# Side-chain edits to a nanobody against Microvirgula UmuD

The site on the error-prone repair protein UmuD from Microvirgula poses a problem of mixed chemistry. Its strands place basic side chains and a glutamate around a tyrosine and a leucine, next to a proline-rich loop. A binder has to cover this nonpolar surface while accommodating the charges at its rim.

Target sequence: MPDAPRVAIPLAGVSVRAGLPSPAADFESEQLDLNDYLLRDAPSTIMYRVKGLSMIGCGIDEGDLLVIDRKLEAGHNDIVLAEIPGEGATVKRLYRKGGRVALLPENPDFEPMEFCGEQELLLVGVVTGCIKKFR

Starting nanobody (VHH): QVQLVESGGGLVQAGGSLRLSCAASGFNFKIDIMYWYRQAPGKEREWVAAIDDDPDDKRYADSVKGRFTISRDNAKNTVYLQMNSLKPEDTAVYYCNVFVMARGRPPRFYWGQGTQVTVSA

In silico complex, binder last:
């Protein structure tokens, strides 16, 4: 049985405005486990390393790690990971209104792609988080 | 023919405000999503804000959240960007962009030519 220990890390709720927090103002800071924070449902979740530049306009850059939930129902305006025949996996914003479905880039150098309702679009999952490492 | 014309740019001191407008003409169909993008010198064009056909469905880049407000007037096919508490790093050419999913036409983005915003220290 995998023992997935919760790693509680303090969420900074103490102000660092004009100095160190005093012990007399020691309030229970909220604790955060990154898995609890990032994952809606760990068994349904995968990571995806971003390839390409189609989403740089919304702050998703090549090399970022995306948290993908494979079981969430994708709705209009969700960011999704999709498999496109002949092109492979791509990250786009989902347009789903009025019986029409399209994948929208967030980069002016790319064009939208429309899909018919015959399941030409293979959604892998909904992007629920984006992780950038600077170091 | 389809045209997007931005206006309201200019030179402003840090801490000041500007209101950008983008008037869309030549559209015989509903515009689904209206956007503002910007491009600072030497940088990639970046998304700033978006507003769907439901005016309460708005999104903002983290760098402008709380300072900028997008709105639209569907009767005039016009999108606005109210920019408050401007900073020198907001200096850029601001572009209007719209997405159209019209019946009988392929989905398409249209772009304006941009308006310069310069924020002096």
């Amino acid at each position: 049985m995998p023992d997935a220990p919760r790693v509680a890390i303090p969420l900074a709720g103490v102000s660092v405005r004009a100095g160190l927090p005093s012990p007399a103002a020691d309030f229970e800071s909220e604790q955060l486990d990154l898995n609890d924070y990032l994952l809606r449902d760990a068994p349904s979740t995968i990571m995806y390393r971003v390839k390409g530049l189609s989403m740089i306009g919304c702050g998703i850059d090549e090399g970022d790690l995306l948290v993908i939930d494979r079981k969430l129902e994708a709705g209009h305006n969700d960011i999704v990971l999709a498999e496109i025949p002949g092109e492979g996996a791509t990250v786009k914003r989902l347009y789903r209104k009025g019986g029409r479905v399209a994948l929208l880039p967030e980069n002016p150098d790319f064009e939208p792609m429309e899909f018919c309702g015959e399941q030409e679009l293979l959604l892998v999952g909904v992007v629920t988080g984006c992780i950038k490492k600077f170091r | 023919q389809v045209q997007l014309v931005e206006s309201g740019g200019g030179l402003v001191q840090a801490g000041g405000s500007l209101r950008l407008s983008c008037a869309a003409s030549g559209f015989n169909f509903k515009i689904d999503i209206m956007y503002w993008y910007r491009q600072a010198p030497g940088k990639e064009r970046e998304w700033v804000a978006a507003i769907d056909d439901d005016p309460d469905d708005k999104r903002y880049a983290d760098s402008v959240k709380g300072r900028f407000t997008i709105s639209r007037d569907n009767a005039k096919n016009t999108v606005y960007l109210q920019m408050n508490s401007l900073k020198p790093e907001d200096t850029a050419v601001y572009y209007c962009n719209v997405f159209v999913m019209a019946r009988g036409r392929p989905p398409r983005f249209y772009w304006g030519q941009g308006t310069q915003v310069t924020v002096s220290a």

Every structure and binding effect described here is a computational prediction, not a measurement. Residues are numbered sequentially along each chain, not by an antibody scheme. All edits are to the binder, and each trial is compared with the parent sequence, the best design up to that point.

## Trial 1: R59N, R103E

With R59N and R103E, predicted affinity is essentially unchanged, and neither is kept. In CDR2, R59 hydrogen-bonds to target N77 and rests against the like-charged target R93, whereas N59 makes no lasting contact. Relief of repulsion may offset the lost interactions. CDR3 position 103 only grazes target R100 with either charge.

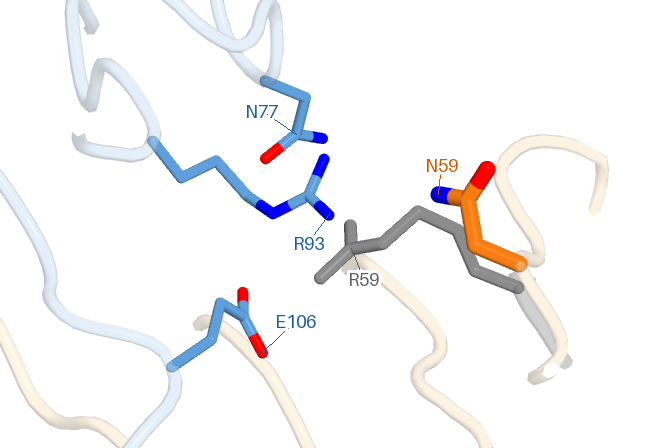
R59N near target N77, R93 and E106, with the old side chain in gray, the new one in orange and target residues in blue. Here and below, any dashes link polar atoms that lie close in one sampled model; only those that persist from model to model count as bonds in the text.

## Trial 2: D52E, D57R, R108W, F109Y

Combining D52E, D57R, R108W and F109Y is computed to be strongly unfavorable, and no reliable complex emerges. In the parent, D52 of CDR2 bonds to target H76, N77 and K97, and F109 of CDR3 lies against target P105 and P112. D57 and R108 make little or no contact. The loss cannot be assigned to one edit.

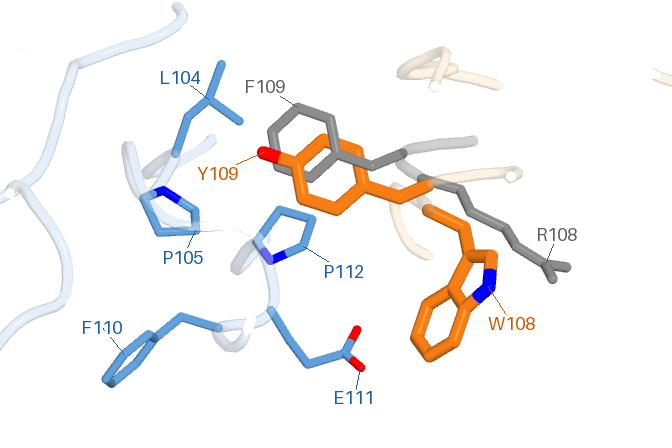
F109Y and R108W beside target L104, P105, F110, E111 and P112.

## Trial 3: Y35W, D53Y, R59D, R105W

A variant carrying Y35W, D53Y, R59D and R105W is much less likely to bind, by the model, and its placement is uncertain. It removes the D53 salt bridge to target K97 and the arginine beside target N77. It also puts tryptophans at position 35, near target L104, and position 105, whose backbone bonds to target R100. Lost charge pairing or added bulk could be responsible.

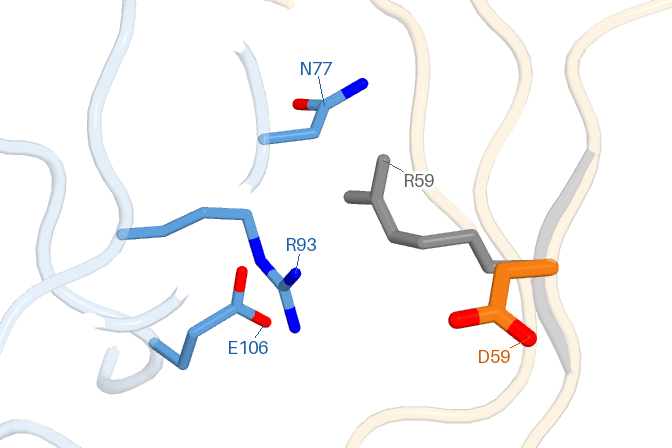
R59D overlaid on the parent pose, near target N77, R93 and E106.

## Trial 4: M101E

M101E alone gives far lower predicted affinity, with no dependable binding geometry. M101 of CDR3 packs against target Y95 and R100, and its backbone hydrogen-bonds to the latter. Although glutamate could in principle pair with that arginine, the position probably needs nonpolar surface, and nearby target E114 may repel a carboxylate.

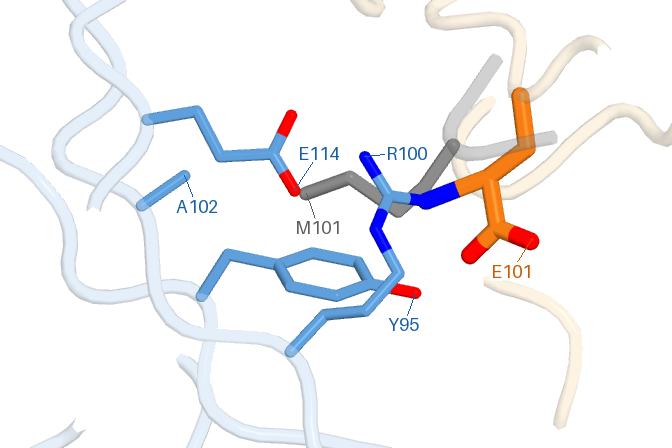
M101E among target Y95, R100, A102 and E114.

## Trial 5: D32Y, I33V, D57R, P107Y

Together, D32Y, I33V, D57R and P107Y are computed to be highly unfavorable, leaving the complex ill-defined. In the parent's CDR1, D32 hydrogen-bonds to target Y95 and I33 brushes it, while P107 of CDR3 sits against target P112 and E114. Either tyrosine might crowd the interface, though D57R, shared with trial 2, cannot be excluded.

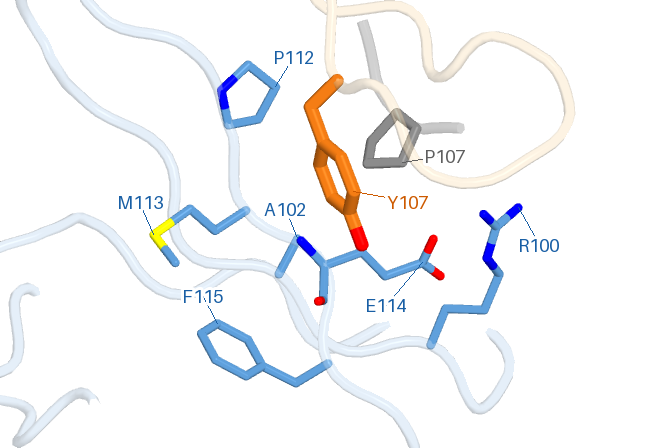
P107Y overlaid on the parent pose, with target R100, A102, P112, M113, E114 and F115.

## Trial 6: I33F, M101E

Predicted affinity is far lower with I33F and M101E, and the model settles on no convincing arrangement. I33 lies at the edge of target Y95 and L104, but a larger nonpolar group there does not make up for replacing M101. Since M101E suffices for such a loss, the effect of I33F itself is unknown.

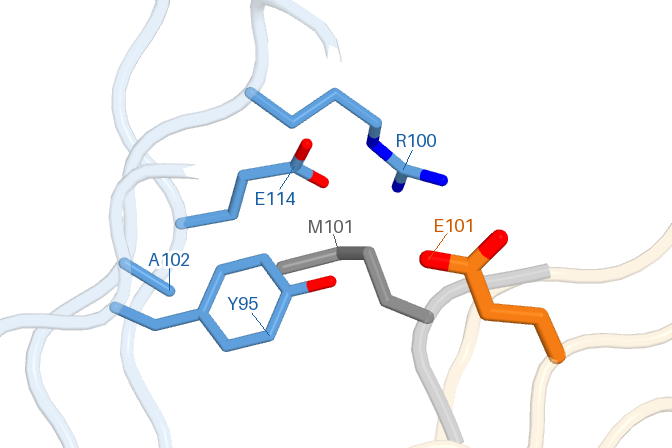
M101E overlaid on the parent pose, near target Y95, R100, A102 and E114.

## Trial 7: D32N, F109T

D32N with F109T leaves the nanobody much less likely to bind, by the model, and without a trustworthy pose. D32N neutralizes the hydrogen-bond partner of target Y95, and F109T removes the ring covering target P105 and P112. Aromatic faces pair well with prolines, so the missing ring is a plausible but untested cause.

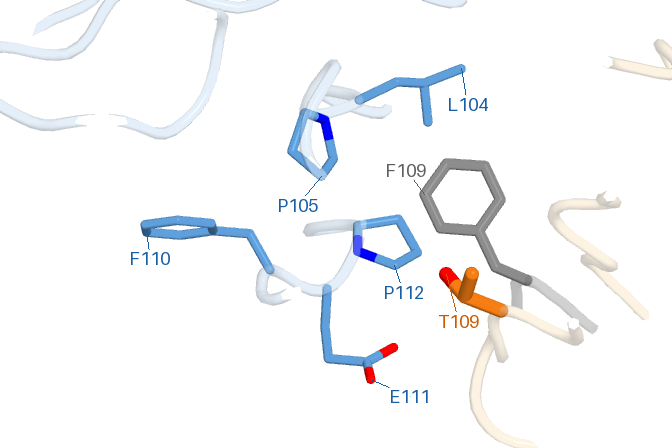
F109T overlaid on the parent pose, beside target L104, P105, F110, E111 and P112.

## Trial 8: D57Y

D57Y is computed to be about neutral and is not kept. D57 of CDR2 has no persistent partner, and the tyrosine only just reaches target N77, which suggests a peripheral position.

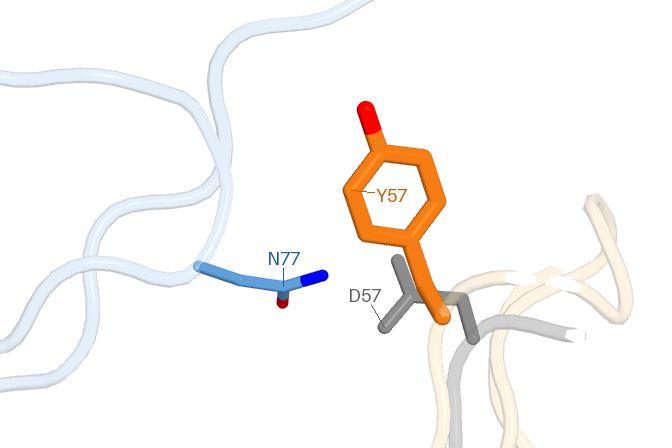
D57Y near target N77.

## Trial 9: A102P, R103P

A102P with R103P gives higher predicted affinity, and this variant becomes the parent sequence. Position 102 keeps its backbone hydrogen bond to target R100, which position 103 still only skims. Elsewhere, D52 loses its bond to target H76, and framework E44 approaches the like-charged target D109. These contacts do not explain the gain, which may come from prolines stiffening CDR3.

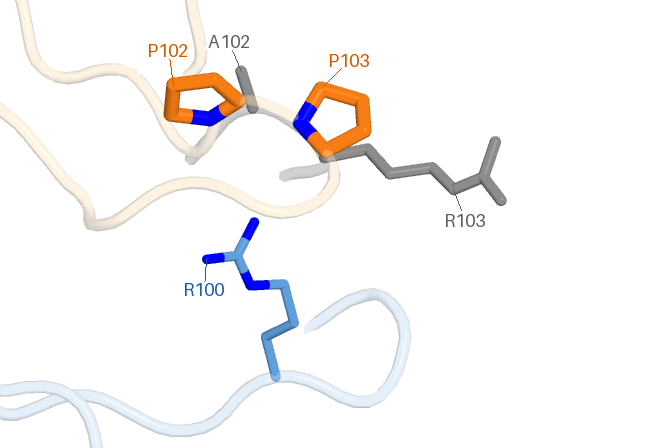
A102P and R103P beside target R100.

## Trial 10: D52F, D53E

D52F and D53E leave predicted affinity about level and are not carried forward. Position 52 trades a hydrogen bond to target N77 for packing against target N77 and R93. E53 preserves the salt bridge to target K97 and adds a bond to target H76. Binder R45 and R59 lose packing while the E44 charge conflict disappears, so gains and losses may cancel.

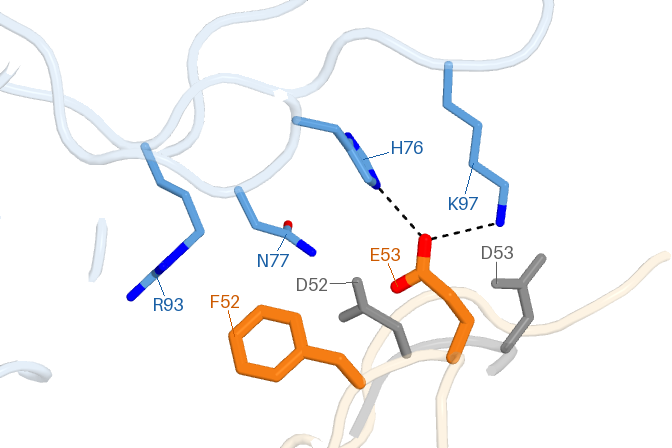
D52F and D53E with target H76, N77, R93 and K97.

## Trial 11: D52Y, P103T, P106G, F109H

The set D52Y, P103T, P106G and F109H is computed to be very unfavorable, yielding no credible complex. It replaces the acid that bonds to target N77, removes two CDR3 prolines lying near target R100, and offers a more polar ring to target P105 and P112. A looser loop or weaker packing could each contribute.

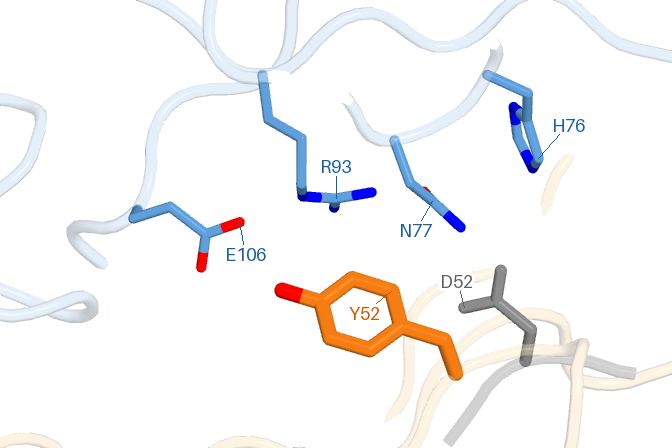
D52Y near target H76, N77, R93 and E106.

## Trial 12: D52E

With D52E alone, predicted affinity is much higher, and the edit enters the parent sequence. By this stage D52 bonds only to target N77, whereas E52 also hydrogen-bonds to target H76 and forms a salt bridge with target K97. The extra methylene probably supplies the reach.

Elsewhere, binder I33 packs on target Y95, E44 leaves target D109 for I56, and W47 forms a backbone bond with target G57, while packing by binder Y37 and W47 is lost. D52E also appeared in trial 2, where its companion edits or the earlier CDR3 may have masked its benefit.

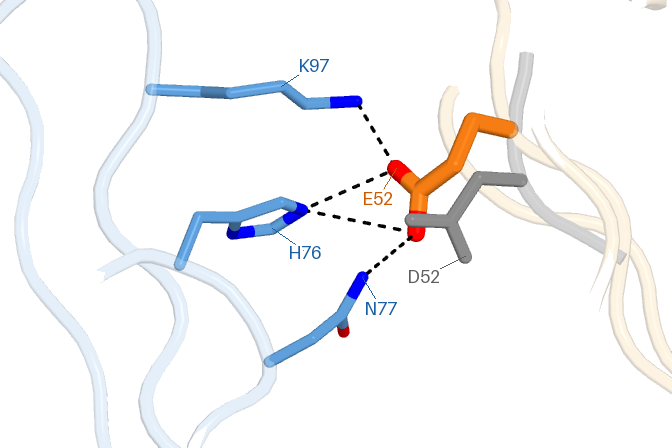
D52E with target H76, N77 and K97.

## Trial 13: M101F, R105G

The pair M101F and R105G is about as likely to bind as the parent, by the model, and is not adopted. F101 retains the packing against target Y95 and R100 and extends to target A102 and E114, but loses the backbone bond to target R100. G105 keeps its own backbone bond to that arginine, an interaction that needs no side chain.

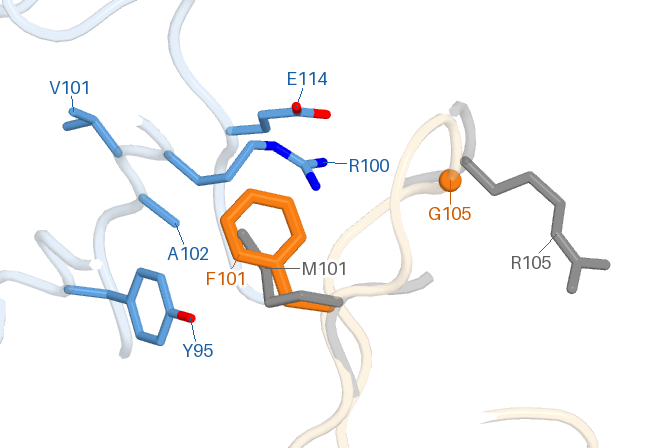
M101F and R105G near target Y95, R100, V101, A102 and E114.

## Trial 14: Y35W, M101Y, P102W, F109Y

Predicted affinity is lower with Y35W, M101Y, P102W and F109Y, so the parent stands. Y101 and Y109 retain their packing and add hydrogen bonds to the backbone of target V101 and P105, respectively. However, W35 loses touch with target L104, and the backbone bonds from positions 101 and 105 to target R100 disappear, although that from W102 persists. These losses, or the removal of a proline, may outweigh the new bonds.

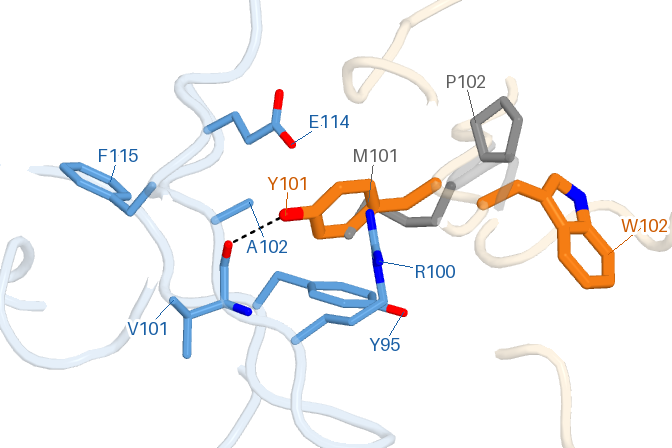
M101Y and P102W with target Y95, R100, V101, A102, E114 and F115.

## Trial 15: N28T, M101F, R105G, P107A

N28T, M101F, R105G and P107A are together computed to be favorable, and all are kept. F101 spreads over target Y95, R100, V101, A102 and E114 and holds the backbone bond to target R100, which G105 gives up. A107 loses the packing on target P112 but gains a backbone hydrogen bond to target E114, plausibly through the amide hydrogen that proline lacks.

Comparison with trial 13 points to N28T or P107A. Position 28 in CDR1 makes no stable contact, so P107A is the likelier contributor.

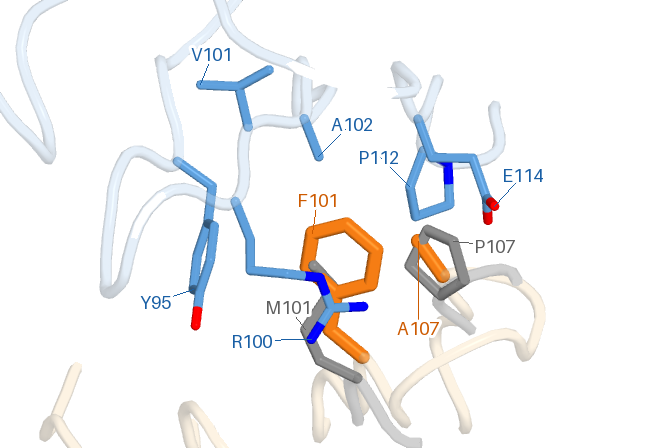
M101F and P107A with target Y95, R100, V101, A102, P112 and E114.

## The resulting design

The best design overall comes from trial 15 and carries N28T, D52E, M101F, A102P, R103P, R105G and P107A. Its predicted affinity is far higher than that of the starting nanobody, and its interface is modelled with confidence.

Final sequence: QVQLVESGGGLVQAGGSLRLSCAASGFTFKIDIMYWYRQAPGKEREWVAAIEDDPDDKRYADSVKGRFTISRDNAKNTVYLQMNSLKPEDTAVYYCNVFVFPPGGPARFYWGQGTQVTVSA

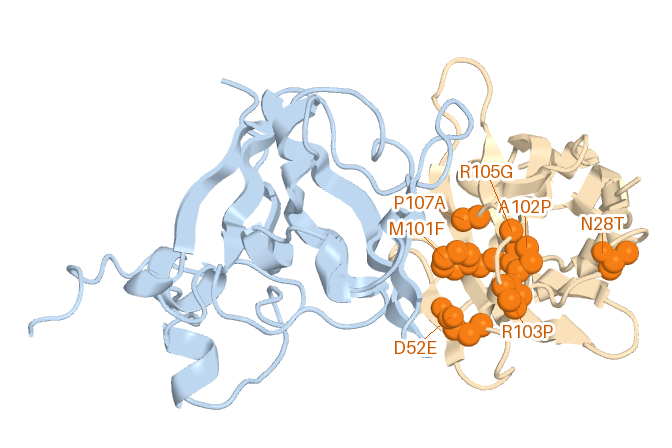
The final complex, with the target in pale blue, the binder in pale orange and side chains that differ from the start as orange spheres.

## What this target wants from a binder

The predictions favor acids in CDR2: glutamate at position 52 to reach target H76, N77 and K97, and an acid at 53 that also pairs with K97. They favor nonpolar cover for target Y95, L104 and the nearby prolines, supplied by binder I33, F99, F109 and phenylalanine or methionine at 101. Framework E44, R45, W47 and W111 extend the interface to target I56, G57 and P108.

In CDR3, backbone bonds to target R100 and E114 accompany the best design, with prolines at 102 and 103 and alanine at 107, although none of these edits was tested alone. The clearest thing to avoid is glutamate at 101. Introducing several bulky aromatics at once, or putting a small or polar residue at 109, also coincides with lower predicted affinity, but only in combined edits.